Our target was a JAB domain-containing protein from Psychrobacter. The site lay mostly on its loops and strands, where aromatic and other nonpolar side chains met a helical minibinder of 83 residues.

The target sequence: MCQTMTNHTWFFKNECPIRMVSFDAEVFSVMEKFRQRKYFMQLESCGILMGEKRGMCGEDIHVMHLSTPKITDFRTPAYYKRGVLGHQEHLNRLHGSSQGRIQYLGEWHTHPQKYAKPSSTDYKEWHKTCQYFKDQPVLFFIAGVYGDWIGVQKNKTLYLPDYSNNDYL

The starting binder: MRALQRALDANLDALEAAIDAGDFAGSIAAIEDIYADVPRYNAARVDSPESRRFERRVLRRFIRLLRLFNGRFMGGLDHPRYR

Folding the sequences together gives this model.
């Protein structure tokens, strides 16, 4: 059950400041390697999501890159804490080489459950992240074993997708 | 299978020794070796009470050593999301 990955697009209702979020297939190809499907040492993985804001008002989010777990991140089967080293440098490199087009879009992590759902810890951490990114929408993505979860949060308001054009939603 | 188990134990020993010696580069190398061992072990894995006992022991030890590594070299854990 974990073969072909295609581009995925989620569409949001008019109340959301974001109209759609699209993930390039390569992003899922890389992320697939970290899904918690093995028996031994299936540690939670995490990273940042990077890409472009498109459309007249930046309402179309295109996730083109992700950072991946670093040796210095703290990871267990049920918990992760993303470290500083590597993640920021990856973003800085892409931002520079793209003349500022590629930027931080949000974060991703894995869950050991078949179908991902945010935990209370996730909501608490997302609250802190959105306080830092005041007035900016932030993308949050959770990769489960079989099914994923995606949301966009601006300040205290979390928006869920209306529909999608892929197999995972 | 026993060879893969011995390799994991040896790399955990190397990690512990590197942490105790304050050897950051050696600690990184040992963690890399352990992460490289994991897919090899999983590919050869045969589920049994014996393998589950080994896996729990190794995981518990690795988590303990990772906590020590982060405490000694990374100033404790933090949650950076931006720069």
């Amino acid at each position: 059950m974990c073969q072909t990955m295609t581009n995925h697009t989620w569409f949001f209702k008019n109340e959301c400041p974001i109209r759609m979020v699209s993930f390039d297939a390569e992003v899922f190809s890389v992320m697939e390697k970290f899904r918690q499907r093995k028996y031994f040492m299936q540690l939670e993985s995490c990273g940042i999501l990077m890409g472009e804001k498109r459309g007249m008002c930046g309402e179309d989010i295109h996730v083109m890159h992700l950072s991946t777990p670093k040796i210095t991140d703290f990871r267990t089967p049920a918990y992760y804490k993303r470290g500083v080293l590597g993640h920021q440098e990856h973003l800085n490199r892409l931002h520079g080489s793209s003349q500022g087009r590629i930027q931080y879009l949000g974060e991703w992590h894995t869950h050991p459950q078949k179908y991902a759902k945010p935990s209370s810890t996730d909501y608490k951490e997302w609250h802190k992240t959105c306080q830092y990114f005041k007035d900016q929408p932030v993308l949050f993505f959770i990769a489960g074993v079989y099914g994923d979860w995606i949301g966009v949060q601006k300040n205290k308001t979390l928006y869920l997708p209306d529909y999608s054009n892929n197999d995972y939603l | 299978m026993r060879a893969l188990q011995r390799a994991l134990d040896a790399n955990l020993d190397a990690l512990e020794a590197a942490i105790d010696a304050g050897d950051f580069a050696g600690s990184i190398a040992a963690i890399e070796d352990i992460y490289a061992d994991v897919p090899r072990y999983n590919a050869a894995r045969v589920d049994s009470p014996e393998s589950r006992r080994f896996e729990r022991r190794v995981l518990r030890r690795f988590i303990r050593l990772l906590r020590l590594f982060n405490g000694r070299f990374m100033g404790g854990l933090d949650h950076p999301r931006y720069r």

Every structure and every change in binding here was computed, and none was measured in the lab. We'll compare each design with the baseline, meaning the best design so far, whose sequence changed only when a design beat it. Substitutions were always in the binder.

## Design 1: Pro80 and Tyr82

We began with glycine in place of Pro80 and threonine in place of Tyr82. The proline had grazed the target's Arg82 and Val84, and the tyrosine had rested on target Phe133. For this binder, the pair was predicted to be about binding-neutral, so the baseline stayed. Gly80 still brushed target Arg82, while Thr82 found no steady partner, suggesting that the Phe133 contact was worth little.

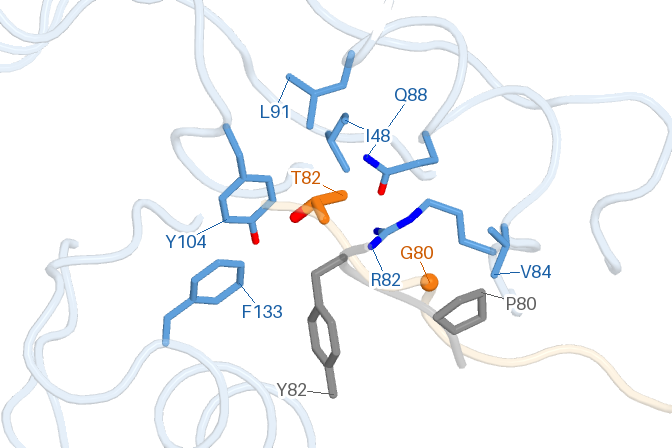
Glycine in place of Pro80 and threonine in place of Tyr82, with old side chains gray, new ones orange, and target residues including Arg82, Val84 and Phe133 blue. In every panel, a dashed line is a polar contact in that particular model; the text follows the consensus of the predictions, so the two can differ.

## Design 2: Leu8 and Asp78

Next came glutamine in place of both Leu8 and Asp78. Leu8, in the first helix, had lain against target Phe40, while Asp78, in the tail, had skimmed target Lys81, Arg82 and Val84. With both included, the binder was expected to underperform the baseline. It could not be placed confidently. Polar glutamine may have suited the Phe40 ring poorly, though either substitution could have been responsible.

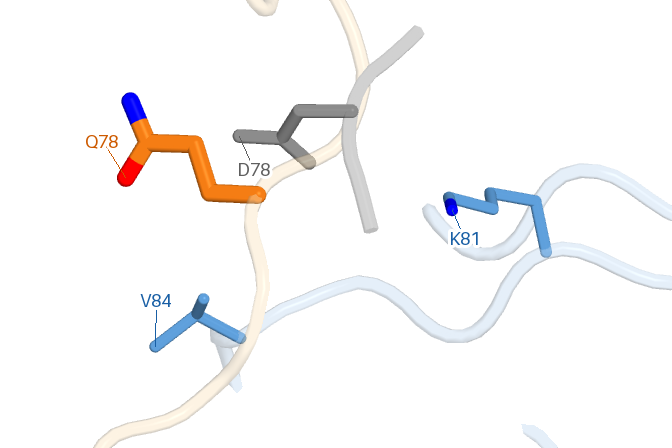
Glutamine in place of Asp78, with target Lys81 and Val84.

## Design 3: Glu32 and Asn70

Here we had asparagine in place of Glu32, which had met target Ile71 from the second helix, and valine in place of Asn70, which had brushed target Thr72 and Phe74 from the third. Introduced together, they were a predicted setback for binding. No reliable pose emerged, so contacts could not tell us why.

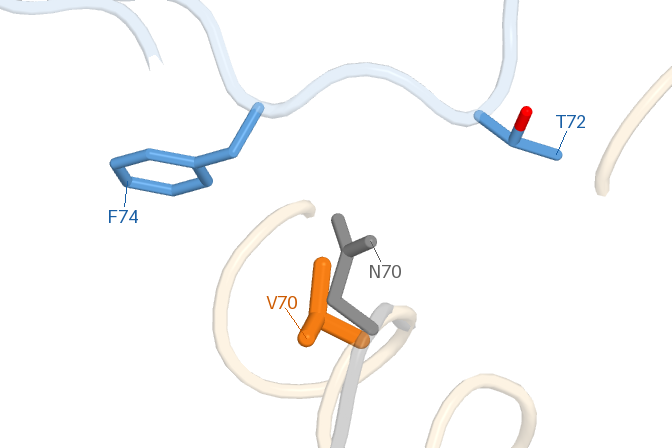
Valine in place of Asn70, laid onto the earlier pose beside target Thr72 and Phe74.

## Design 4: Ile31 and Phe62

This design had phenylalanine in place of Ile31 and leucine in place of Phe62, helix residues that had touched target Ile71 and Met41, respectively. The computed result for binding was a loss relative to the baseline, and the pose was uncertain. Both substitutions were nonpolar, so shape probably mattered at one position or both.

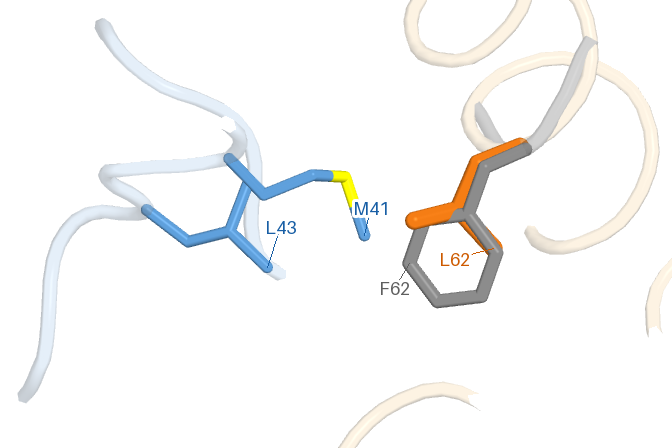
Leucine in place of Phe62, laid onto the earlier pose beside target Met41 and Leu43.

## Design 5: Glu32 and Arg67

Now consider alanine in place of Glu32 and isoleucine in place of Arg67. These helix residues had leaned on target Ile71 and Phe74, respectively. For this binder, the pair was predicted to help binding, and both were carried forward. Ala32 only grazed Ile71, Ile67 lay against Phe74, and binder Leu77 lost contact with target Lys81. Removing charges beside nonpolar side chains plausibly helped, but we could not divide the credit.

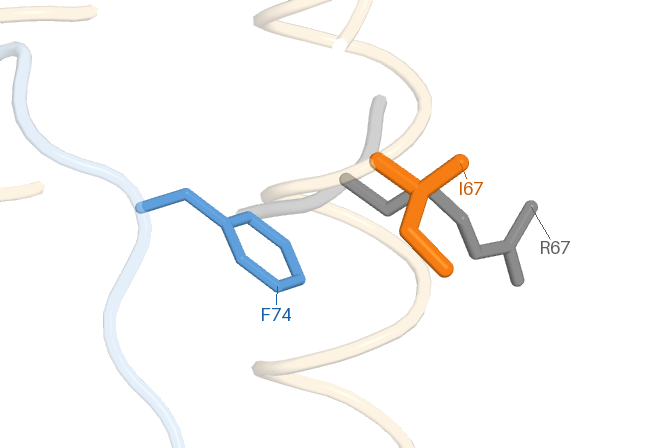
Isoleucine in place of Arg67, with target Phe74.

## Design 6: Leu59 and Arg83

Then came tryptophan in place of Leu59 and threonine in place of Arg83. Leu59, in the third helix, had sat against target Pro77, and the terminal arginine had made a backbone hydrogen bond to target Gln88. As long as both were included, the binder was expected to fall far below the baseline. No dependable pose was found. Tryptophan may have been too bulky beside Pro77, although it was not tested alone.

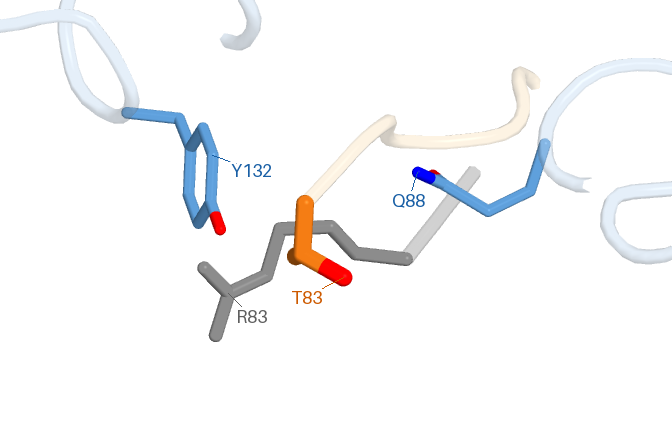
Threonine in place of Arg83, with target Gln88 and Tyr132.

## Design 7: Leu77

A single substitution put aspartate in place of Leu77, a tail residue then resting on target Phe74. Introduced into this binder, it was a large setback for predicted binding. The pose was unresolved, but a short, charged side chain would likely have been a poor cover for an aromatic ring.

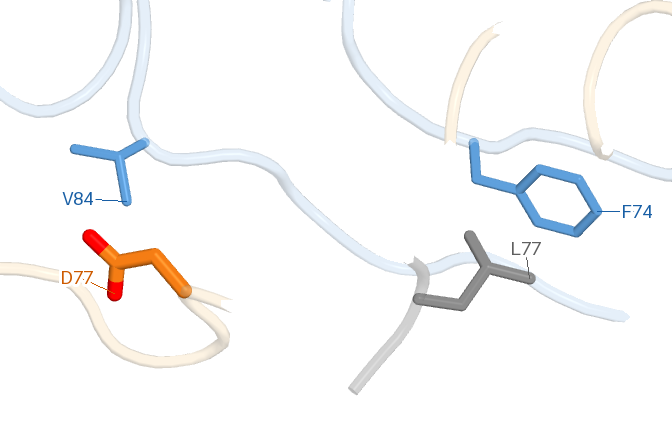
Aspartate in place of Leu77, laid onto the earlier pose beside target Phe74 and Val84.

## Design 8: Val46 and His79

This time aspartate went in place of two loop residues, Val46 and His79. The valine had made no lasting target contact, and the histidine had just reached target Lys81. The computed result for binding was a large gain over the baseline, and both were kept.

Asp46 still had no steady partner, but Asp79 lay against target Tyr79. Notice, too, that binder Tyr82 now contacted target Phe74 and Thr76, hydrogen bonding to the latter. A better-seated tail may explain the gain, though neither aspartate was isolated.

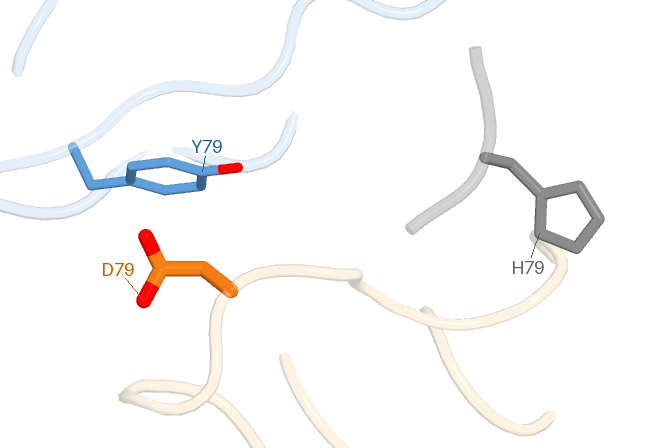
Aspartate in place of His79 beside target Tyr79, with the old binder laid onto the new pose.

## Design 9: Ala32

Back in the second helix, we had tryptophan in place of Ala32, which had only skimmed target Ile71. For this binder, the substitution was predicted to hinder binding severely. The complex had no trustworthy pose. Since both glutamate and alanine had been accommodated here, the large, rigid ring probably lacked room.

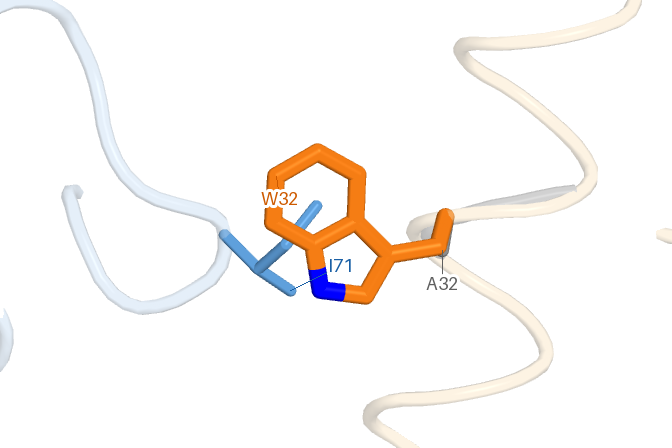
Tryptophan in place of Ala32, laid onto the earlier pose beside target Ile71.

## Design 10: Leu66

Next was glutamine in place of Leu66, which had met target Phe74 from the third helix. With it included, the binder was expected to outbind the baseline, and the substitution was carried forward. Gln66 kept the Phe74 contact and added a hydrogen bond to the backbone of target Arg75. Binder Phe69 also reached target Thr72, while binder Tyr82 lost its hydrogen bond to target Thr76. Glutamine apparently suited this spot because it could lie along the ring while its amide satisfied a polar backbone group.

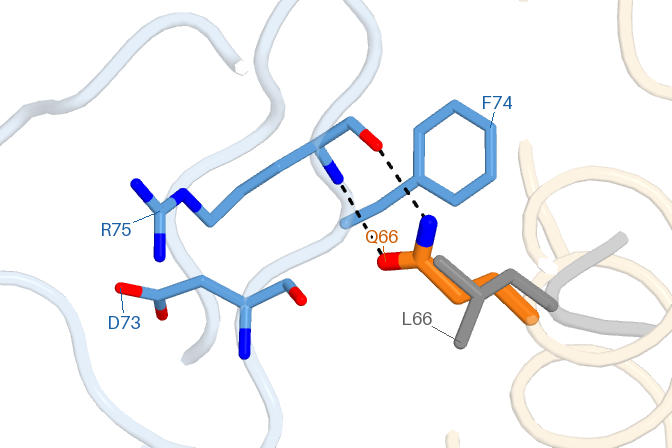
Glutamine in place of Leu66, with target Asp73, Phe74 and Arg75.

## Design 11: Leu8 and Tyr82

Here isoleucine stood in place of both Leu8, which had touched target Phe40, and Tyr82, which had spanned target Phe74, Thr76 and Tyr79. Introduced together, they were a setback for modelled binding. Ile8 retained Phe40, but Ile82 merely brushed target Arg82 and Gln88, and binder Leu77 lost a contact it had regained with target Lys81. Losing the broad tyrosine ring seemed the likelier cause.

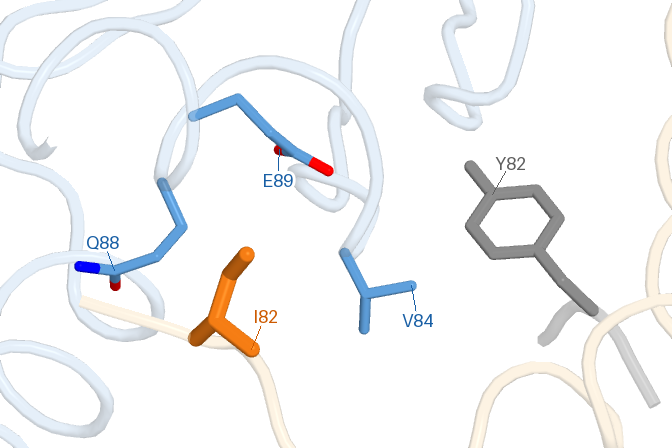
Isoleucine in place of Tyr82 near target Val84, Gln88 and Glu89, with the old binder laid onto the new pose.

## Design 12: Leu77 and Asp79

The tail then received glycine in place of Leu77 and valine in place of Asp79. The leucine had contacted target Phe74 and Lys81, and the aspartate by then only grazed target Tyr79. The predicted result for binding was a loss relative to the baseline. The pose shifted: Gly77 had no stable partner, Val79 skimmed target Arg82, and binder Tyr82 left target Phe74 and Thr76. This fitted the idea that Leu77 anchored the tail, although valine may have contributed.

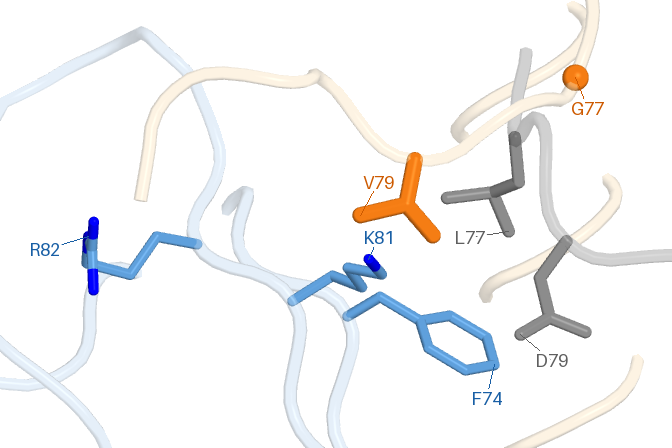
Glycine in place of Leu77 and valine in place of Asp79 near target Phe74, Lys81 and Arg82, with the old binder laid onto the new pose.

## Design 13: Leu59 and Phe69

In the third helix, we had tyrosine in place of Leu59 and leucine in place of Phe69, whose respective target partners had been Pro77 and Thr72. For this binder, the pair was predicted to hinder binding greatly. Tyr59 still met Pro77, whereas Leu69 made no steady contact. Crowding at position 59 or the lost Thr72 contact might each have mattered.

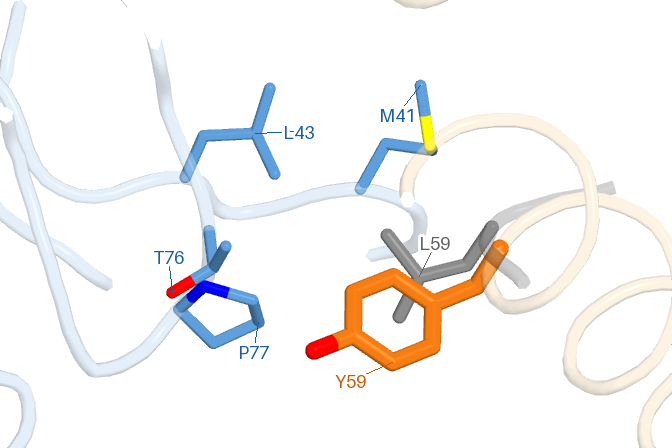
Tyrosine in place of Leu59, with target Met41, Leu43, Thr76 and Pro77.

## Design 14: Ile67

Now take phenylalanine in place of Ile67, which had lain against target Phe74. With this substitution, the binder was expected to underperform the baseline. The new ring scarcely reached Phe74. Binder Gln66 gained contact with target Arg75, but binder Tyr82 lost target Thr76 and Tyr79. Compact isoleucine seemingly fitted better than a second aromatic ring.

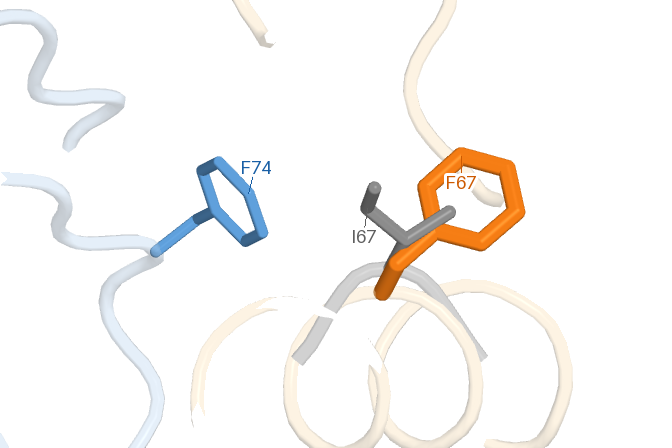
Phenylalanine in place of Ile67, with target Phe74.

## Design 15: Arg45 and Tyr82

This design put lysine in place of Arg45, a loop residue against target Tyr39, and arginine in place of Tyr82, which had covered target Phe74, Thr76 and Tyr79. Introduced into this binder, they were a major predicted setback. Lys45 held no steady contact, and the new arginine sat near the target's own Arg82. Charge repulsion may have compounded the lost packing.

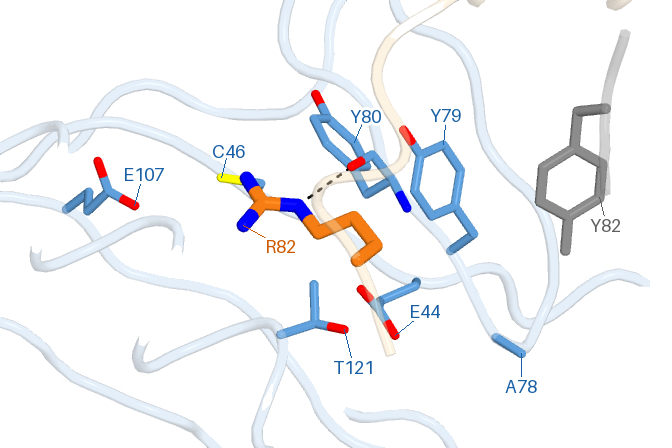
Arginine in place of Tyr82, with target residues including Glu44, Tyr79 and Tyr80, and the old binder laid onto the new pose.

## Design 16: Leu59 and Arg81

Then we had proline in place of Leu59, the partner of target Pro77, and asparagine in place of Arg81, which had brushed target Tyr79 and Thr121. The computed result for binding was a large loss relative to the baseline. In a shifted pose, Pro59 met target Phe40 and Met41, binder Phe54 also reached Phe40, and Asn81 grazed target Tyr79. Binder Leu77 lost target Lys81, and binder Tyr82 lost target Phe74 and Thr76. Proline may have distorted the third helix, though its effect was not isolated.

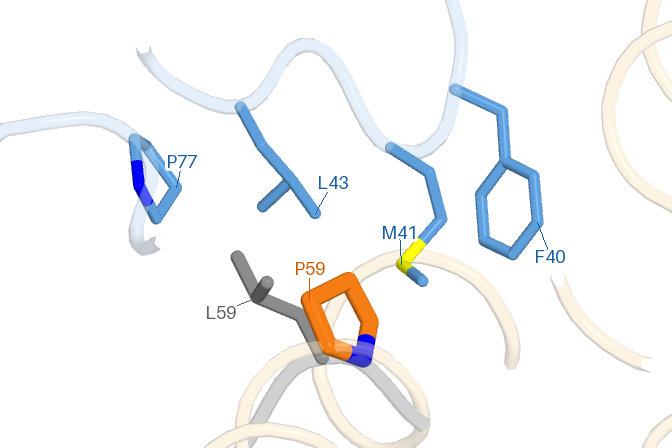
Proline in place of Leu59, with target Phe40, Met41, Leu43 and Pro77.

## What the predictions favored

The best overall was design 10, with a confident modelled interface and far better predicted binding than the start. It carried alanine in place of Glu32, aspartate in place of Val46 and His79, glutamine in place of Leu66, and isoleucine in place of Arg67.

Its sequence: MRALQRALDANLDALEAAIDAGDFAGSIAAIADIYADVPRYNAARDDSPESRRFERRVLRRFIRLQILFNGRFMGGLDDPRYR

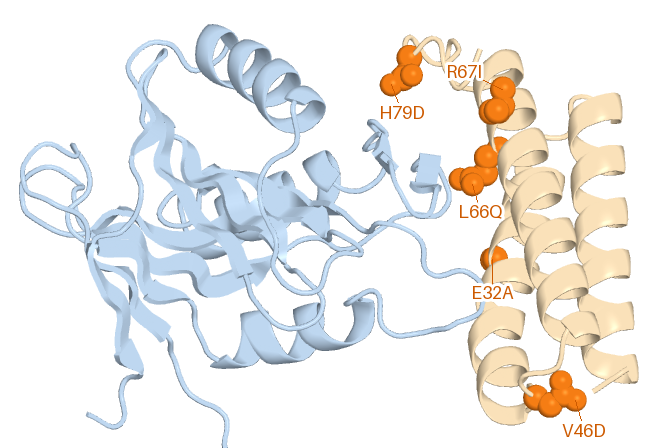
The whole final complex, with the target pale blue, the binder pale orange, and side chains that differ from the start as orange spheres.

So what did this target want? The predictions favored well-fitted, largely nonpolar cover for its exposed side chains. Binder Leu8, Val38, Tyr41, Val58 and Phe62 gathered around target Phe40 and Met41, with binder Asn42 hydrogen bonding to the Phe40 backbone. Binder Ile28, Ile31 and Tyr35 covered target Ile71. Most of these positions were never varied, so their roles rested on the modelled structure.

The clearest preferences surrounded target Phe74. There the predictions favored a binder with glutamine at 66 to reach the neighboring backbone, isoleucine at 67, leucine at 77 and, once the tail was seated, tyrosine at 82. Paired substitutions gave more tentative support to alanine at 32, leucine at 59, phenylalanine at 69, and aspartates at 46 and 79. The predictions argued against aromatic bulk at 32 or 67 and negative charge at 77, and, less certainly, against large rings or proline at 59 and positive charge at 82.